Mutating a nanobody against a Bacillota toxin

The target was a toxin from Bacillota: MPTTEEIEKYLELVRLFIVEDKVDFIKGSDEKYTLGKLGISITDAFEMVKDLDVKNYYRGPSPDHRYPSQQVWEFGIPEIFEDEIPPHRDLYVKLTFRNTRGDLLMMSFHKARDLITYPYK

The starting nanobody was: QVQLVESGGRLVQTGGSLRLSCAASGDLSKIELMGWFRQAPGKEREFVAAIADFIGFTYYADSVAGRFTISRDNAKNTVALQMNSLKPEDTAIYYCAAGDIRRGRITNVYWGQGTQVTVSS

Predicted starting complex, target first:
């Protein structure tokens, strides 16, 4: 499990790539639904990701299944979906830096399917 | 304060190989991203390669992808650039760089003084 300092280093690099517009967003059905439900753009979704902090850390790094040299990191934002029941109220965010593209990919952006735990809350 | 010292630049023949090294010293605790840039006479400084090894991220300019490999030795605080299949177009002064990132912005860039690579026909 990474330290709080390691998570903060990761998040600073995430923020840099967002500020530099070196990002991409997976346009899956759950992600499109989430944007519509929250009434937000892809740009707004990345603004929410810029505000992630150590307390939002859920788990990772874990190897990317398709590109094992790349790592996925998972975060949660609590109580985003007030009309849902637990554990589905939290927003689940999954990120990876892609060596092949030189960018930050938001792989997942949708309501939690399982309980999100926050080790540093 | 961070100091960077490059070494290993020399004259090599087309098709040859060369390994550059960059020794880093000082307060490295906030250095998340390191890399190599190069500048040929009369040209703008251009990106060559970057590494953030704590997250498994490496990225290369298209002109060097597949020929150059960036690596980091955390025990020795060195960053290396392995250059294979060298071409005359690779002739340049090579600079090591390190970025200090805060609030999603590069707040300081530290540069070495450069090491000359010359690739003869």
């Amino acid at each position: 499990m990474p330290t709080t300092e390691e998570i903060e280093k990761y998040l600073e690099l995430v923020r840099l790539f967002i500020v530099e517009d070196k990002v991409d967003f997976i346009k899956g059905s759950d992600e499109k639904y989430t944007l519509g439900k929250l009434g937000i753009s892809i740009t707004d979704a990345f603004e929410m990701v810029k505000d992630l902090d150590v307390k939002n850390y859920y788990r990772g790094p874990s190897p990317d299944h398709r590109y094992p040299s790349q790592q996925v990191w998972e975060f949660g934002i609590p109580e985003i979906f007030e009309d849902e029941i637990p554990p589905h109220r939290d927003l689940y965010v999954k990120l990876t830096f892609r060596n092949t593209r030189g960018d930050l990919l938001m792989m997942s952006f949708h309501k939690a399917r399982d309980l999100i735990t926050y080790p540093y809350k | 304060q961070v100091q960077l010292v490059e070494s290993g630049g020399r004259l090599v023949q087309t098709g040859g190989s060369l390994r550059l090294s960059c020794a880093a010293s000082g307060d490295l605790s906030k250095i998340e991203l390191m890399g190599w840039f190069r500048q040929a006479p009369g040209k703008e400084r251009e990106f060559v390669a970057a590494i953030a090894d704590f997250i498994g991220f490496t990225y290369y300019a298209d002109s060097v992808a597949g020929r150059f490999t960036i690596s980091r030795d955390n025990a020795k605080n060195t960053v290396a650039l392995q250059m294979n299949s060298l071409k005359p177009e690779d002739t340049a002064i090579y600079y090591c760089a390190a970025g200090d990132i805060r609030r999603g912005r590069i707040t300081n860039v530290y540069w070495g003084q450069g090491t000359q690579v010359t690739v003869s026909s």

All structures and binding effects described here came from computation rather than experiment.

The first variant carried T58S in CDR2, where the binder's Thr58 made a backbone hydrogen bond to the toxin's Asn99. Checked in silico, it looked like an upgrade, and it became the reference, the design to build on and compare against. Ser58 kept the bond. The binder's Leu33, Phe57 and Tyr59 gained contacts with the toxin's Leu13, Arg98 and Phe17, respectively, while Tyr59 left the toxin's Arg101 and Gly104 lost its backbone bond to the toxin's Glu12. Removing a methyl group may have let the loops settle differently.

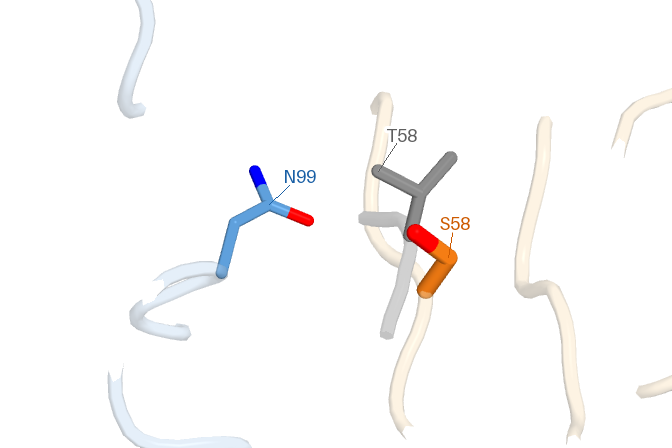
T58S beside the toxin's Asn99, with the old side chain gray, the new one orange and target residues blue. Only one of the repeated predictions is pictured each time, with dashes for its possible hydrogen bonds; the text goes by what most predictions agree on, which may be fewer bonds.

Next came F54L with G104Y. Phe54 in CDR2 lay against the toxin's helical Lys9 and Tyr10, while Gly104 in CDR3 grazed its Glu12, Arg15, Leu16 and Val19. The predicted effect on binding was severely detrimental. No reliable binding mode emerged, so any explanation was tentative: leucine may have replaced the flat ring poorly, or tyrosine may have crowded the helix.

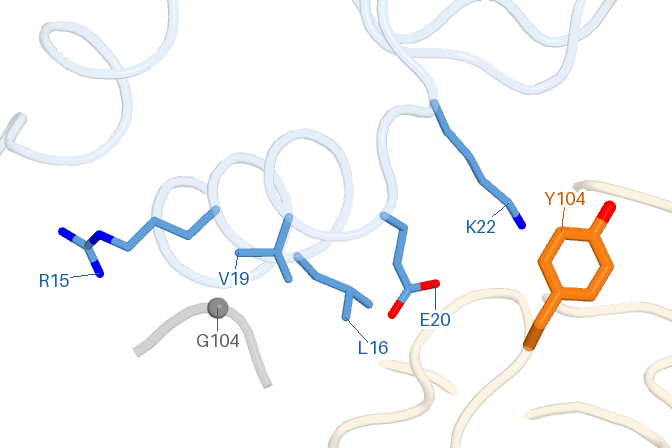
G104Y laid onto the reference pose, near the toxin's Arg15, Leu16, Val19, Glu20 and Lys22.

L33P and R103G altered a CDR1 leucine resting on the toxin's Leu13 and a CDR3 arginine with a backbone bond to its Glu12. In terms of predicted binding, the pair made the nanobody far inferior to the reference. The variant could not be placed with confidence. Proline, which restricts the backbone and lacks an amide hydrogen, was the likelier culprit, though it was not tested alone.

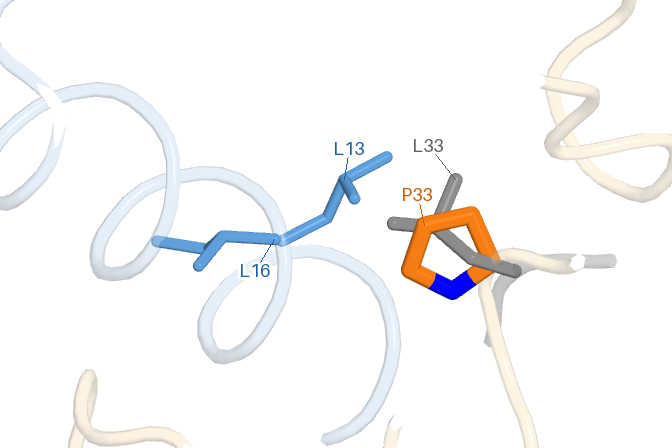
L33P with the toxin's Leu13 and Leu16.

F54S and G104V replaced the ring against the toxin's Lys9 and Tyr10 and the glycine skimming its helix. Versus the reference, this variant was predicted to be much the weaker binder. Its placement was uncertain. Serine would offer little of the ring's nonpolar surface, and branched valine might not fit where glycine had.

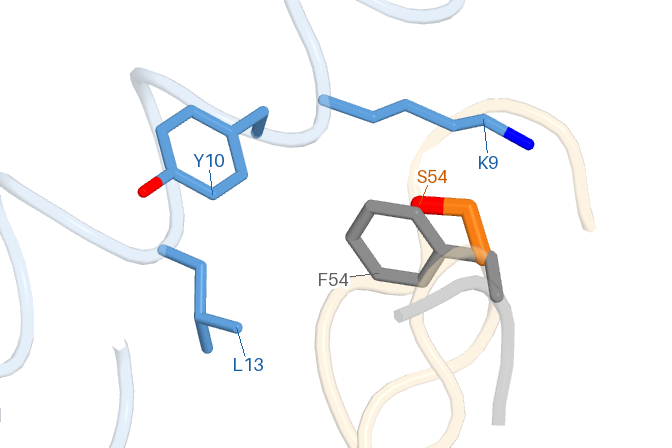
F54S with the toxin's Lys9, Tyr10 and Leu13.

S58T restored threonine at the position bonded to the toxin's Asn99, while R102K changed a CDR3 arginine that only brushed its Glu12. In silico, this looked like a downgrade, so Ser58 and Arg102 stayed. Both local contacts survived and Gly104 regained its bond, but the binder's Leu33 and Ile101 came off the toxin's Leu13, and Tyr59 off its Phe17. This partly undid the earlier rearrangement, suggesting that threonine was responsible, although lysine may have contributed.

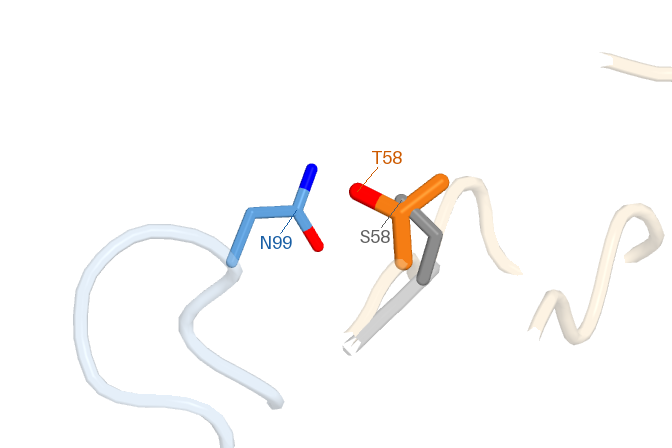
S58T beside the toxin's Asn99.

E32T and I106V followed. Glu32 in CDR1 leaned on the toxin's Lys9, and Ile106 in CDR3 on its Leu16. The computed effect on binding was favorable, and both mutations entered the reference. Thr32 hardly reached Lys9, while Val106 still met Leu16. Shorter side chains may have fitted more easily, but the contacts did not explain the gain.

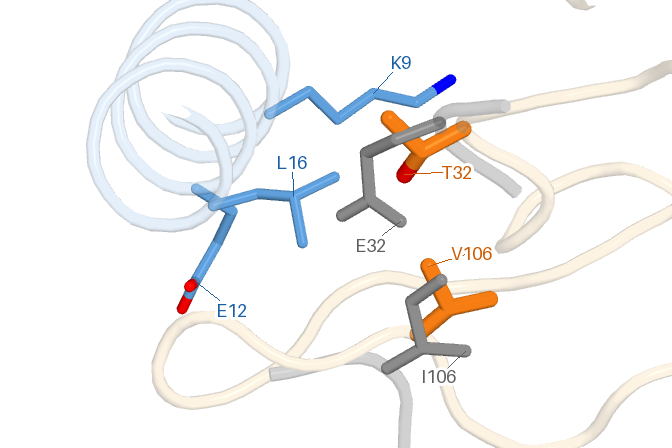
E32T and I106V with the toxin's Lys9, Glu12 and Leu16.

F54P and F57M changed both CDR2 phenylalanines. Phe54 covered the toxin's Lys9 and Tyr10, and Phe57 nestled among its Phe17, Phe97, Arg98, Asn99 and Gly102. For binding the toxin, the pair was expected to leave the nanobody far inferior to the reference. No convincing complex was obtained. Proline may have distorted the loop, and flexible methionine may have been a poor substitute for a ring lying between helix and strand.

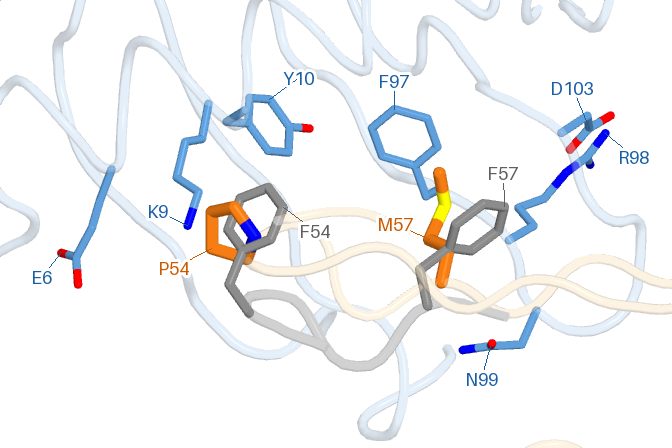
F57M and F54P laid onto the reference pose, with the toxin's Glu6, Lys9, Tyr10, Phe97, Arg98, Asn99 and Asp103.

F54N and F57L exchanged the same rings, by the toxin's Tyr10 and Phe97, for a small polar side chain and an aliphatic one. Against the reference, this variant was modelled as a far weaker binder. It too lacked a trustworthy pose. Keeping position 57 hydrophobic did not save the pair, consistent with a need for aromatic shape at one or both sites.

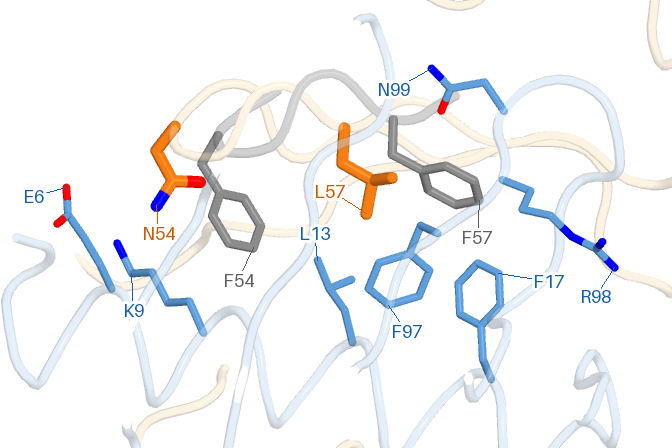
F57L and F54N with the toxin's Glu6, Lys9, Leu13, Phe17, Phe97, Arg98 and Asn99.

S29L and G56N involved a CDR1 serine just within reach of the toxin's Lys9 and a CDR2 glycine with a backbone bond to its Asn99. Checked computationally, the pair looked like a wash and was not kept. Leu29 remained peripheral, Asn56 preserved the bond, and the binder's Ile55 picked up the toxin's Gln71. Glycine was apparently not essential at position 56.

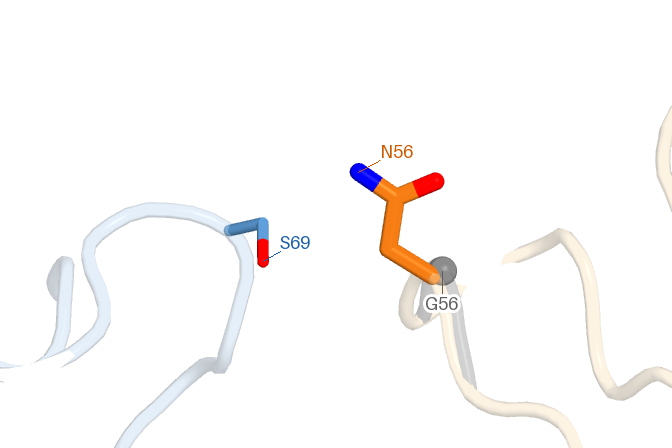
G56N near the toxin's Ser69.

G56D and I101R put charges at that glycine and at a CDR3 isoleucine seated on the toxin's Glu12, Leu13 and Leu16. The predicted effect on binding was strongly detrimental. Asp56 lost the bond to Asn99, Arg101 retained only Leu16, and the binder's Val106 slipped off that leucine. The binder's Asp53 gained a salt bridge to the toxin's Lys9 and Gly104 a backbone bond to its Glu12, but Arg103 approached the like-charged Arg15 of the toxin. Lost packing, the broken Asn99 bond and repulsion plausibly outweighed the gains.

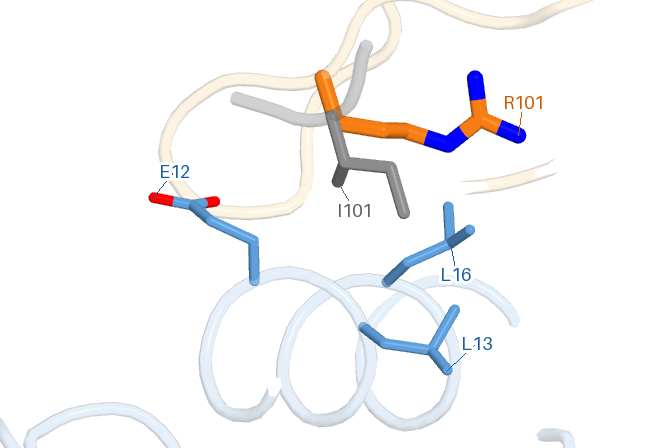
I101R with the toxin's Glu12, Leu13 and Leu16.

I101V trimmed the same isoleucine on the toxin's helix, and R103G removed the side chain at the position bonded to its Glu12. In terms of computed binding, these made the nanobody superior to the reference, and both were carried forward. Val101 held the toxin's Glu12 and Leu16 but gave up Leu13. Gly103 kept the backbone bond, so the arginine side chain seemed dispensable, and removing it may have eased repulsion near the toxin's Arg15. Neither mutation could be credited alone, but the result strengthened the earlier suspicion of L33P.

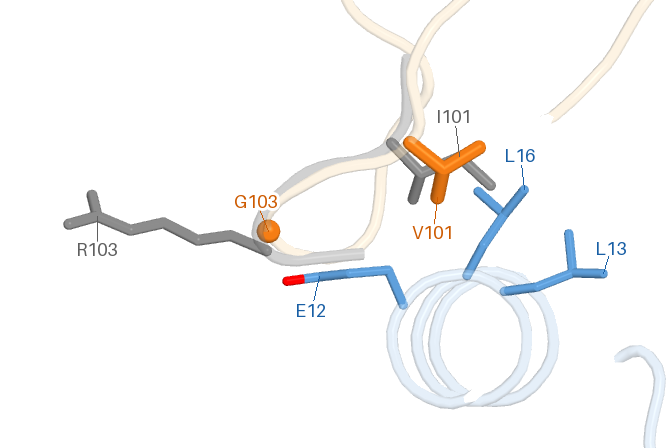
I101V and R103G with the toxin's Glu12, Leu13 and Leu16.

Y59F took the hydroxyl off a CDR2 tyrosine that rested against the toxin's Phe17. Versus the reference, the variant was predicted to bind about equally well, and Tyr59 stayed. Phe59 kept that contact and reached the toxin's Gly102, while the binder's Ile55 lost the toxin's Trp73. The hydroxyl seemed to matter little.

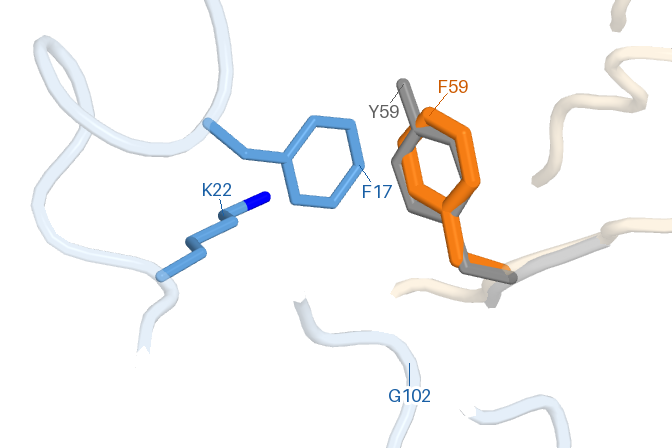
Y59F with the toxin's Phe17, Lys22 and Gly102.

G56Y and S58D changed the residues flanking the binder's Phe57, each with a backbone bond to the toxin's Asn99. In silico, the combination looked like a downgrade and was dropped. Both bonds persisted and Tyr56 added contact with the toxin's Gln71, so the contacts gave no clear reason. Accommodating a bulky ring or partly burying a carboxylate may have carried a cost.

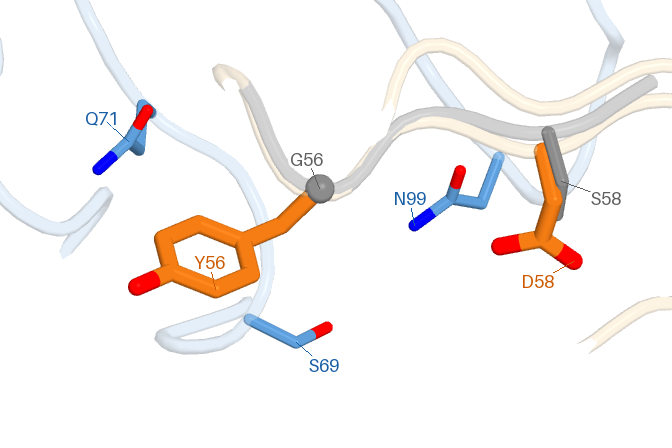
G56Y and S58D with the toxin's Ser69, Gln71 and Asn99.

F57R replaced the ring lodged between the toxin's Phe17 and the strand bearing Phe97 and Arg98. The modelled effect on binding was severely detrimental. No dependable pose was found, but this single mutation isolated position 57 as important. A flexible, charged side chain probably suited that aromatic patch badly, especially beside the toxin's own arginine.

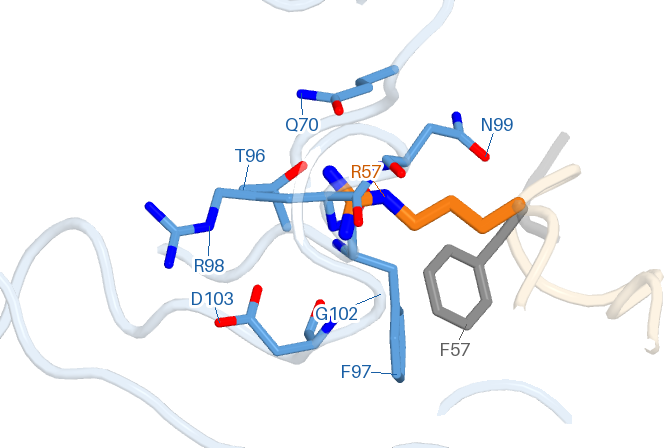
F57R laid onto the reference pose, with the toxin's Gln70, Thr96, Phe97, Arg98, Asn99, Gly102 and Asp103.

A52V and V101I enlarged a CDR2 alanine in glancing contact with the toxin's Leu13 and the valine on its Glu12 and Leu16. For predicted binding, the pair left the nanobody inferior to the reference. Both new side chains reached Leu13, but the binder's Leu33 lost it, Ile55 left the toxin's Trp73, and Ile31 lost a backbone bond to the toxin's Lys9. The added bulk may have pushed neighboring contacts apart.

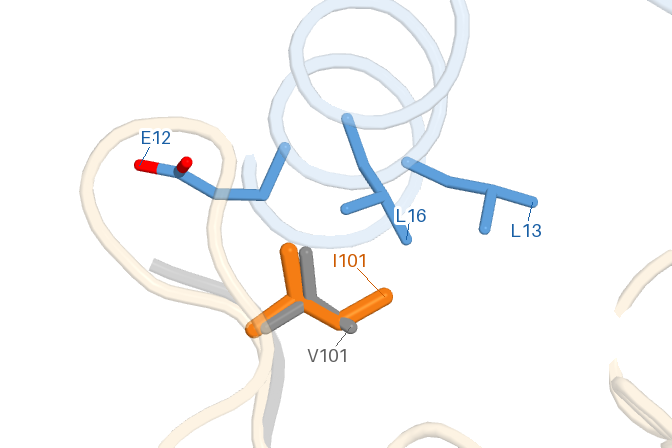
V101I with the toxin's Glu12, Leu13 and Leu16.

The best design combined E32T, T58S, I101V, R103G and I106V. It had a confidently modelled interface and was predicted to bind far better than the starting nanobody.

Its sequence was: QVQLVESGGRLVQTGGSLRLSCAASGDLSKITLMGWFRQAPGKEREFVAAIADFIGFSYYADSVAGRFTISRDNAKNTVALQMNSLKPEDTAIYYCAAGDVRGGRVTNVYWGQGTQVTVSS

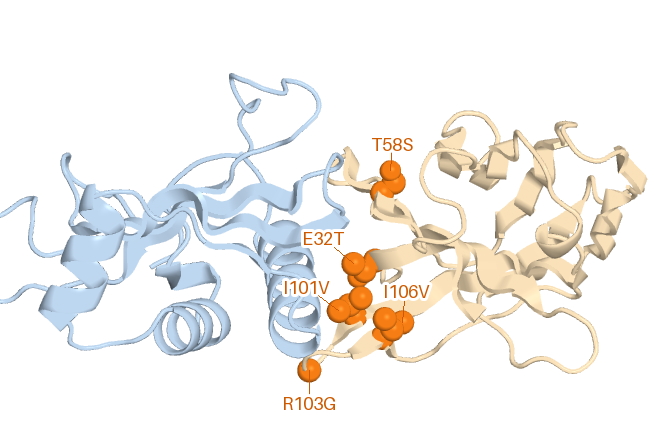
The whole final complex, with the toxin pale blue, the binder pale orange and side chains that differ from the start as orange spheres.

Overall, the predictions favored a hydrophobic, aromatic CDR2, with Phe54 on the toxin's Lys9 and Tyr10, Ile55 among its Tyr10, Leu13, Trp73 and Phe97, and Phe57 between its Phe17 and Phe97. The evidence was cleanest for Phe57, since Phe54 was never changed alone and Ile55 was never changed. Either tyrosine or phenylalanine served at binder position 59. Glycine or asparagine at 56 and serine at 58 suited the backbone bonds to the toxin's Asn99.

Along the toxin's helix, the predictions favored the binder's Thr32 and Leu33 against Leu13, and compact valines at 101 and 106 against Leu16. The toxin's Glu12 was held by a salt bridge from Arg102 and a backbone bond from Gly103. The clearest thing to avoid in the binder was trading Phe57 for a charged residue. Paired mutations also cautioned against losing Phe54, and against proline at 33, aspartate at 56 or 58, arginine at 101, and extra bulk at 52 or 104.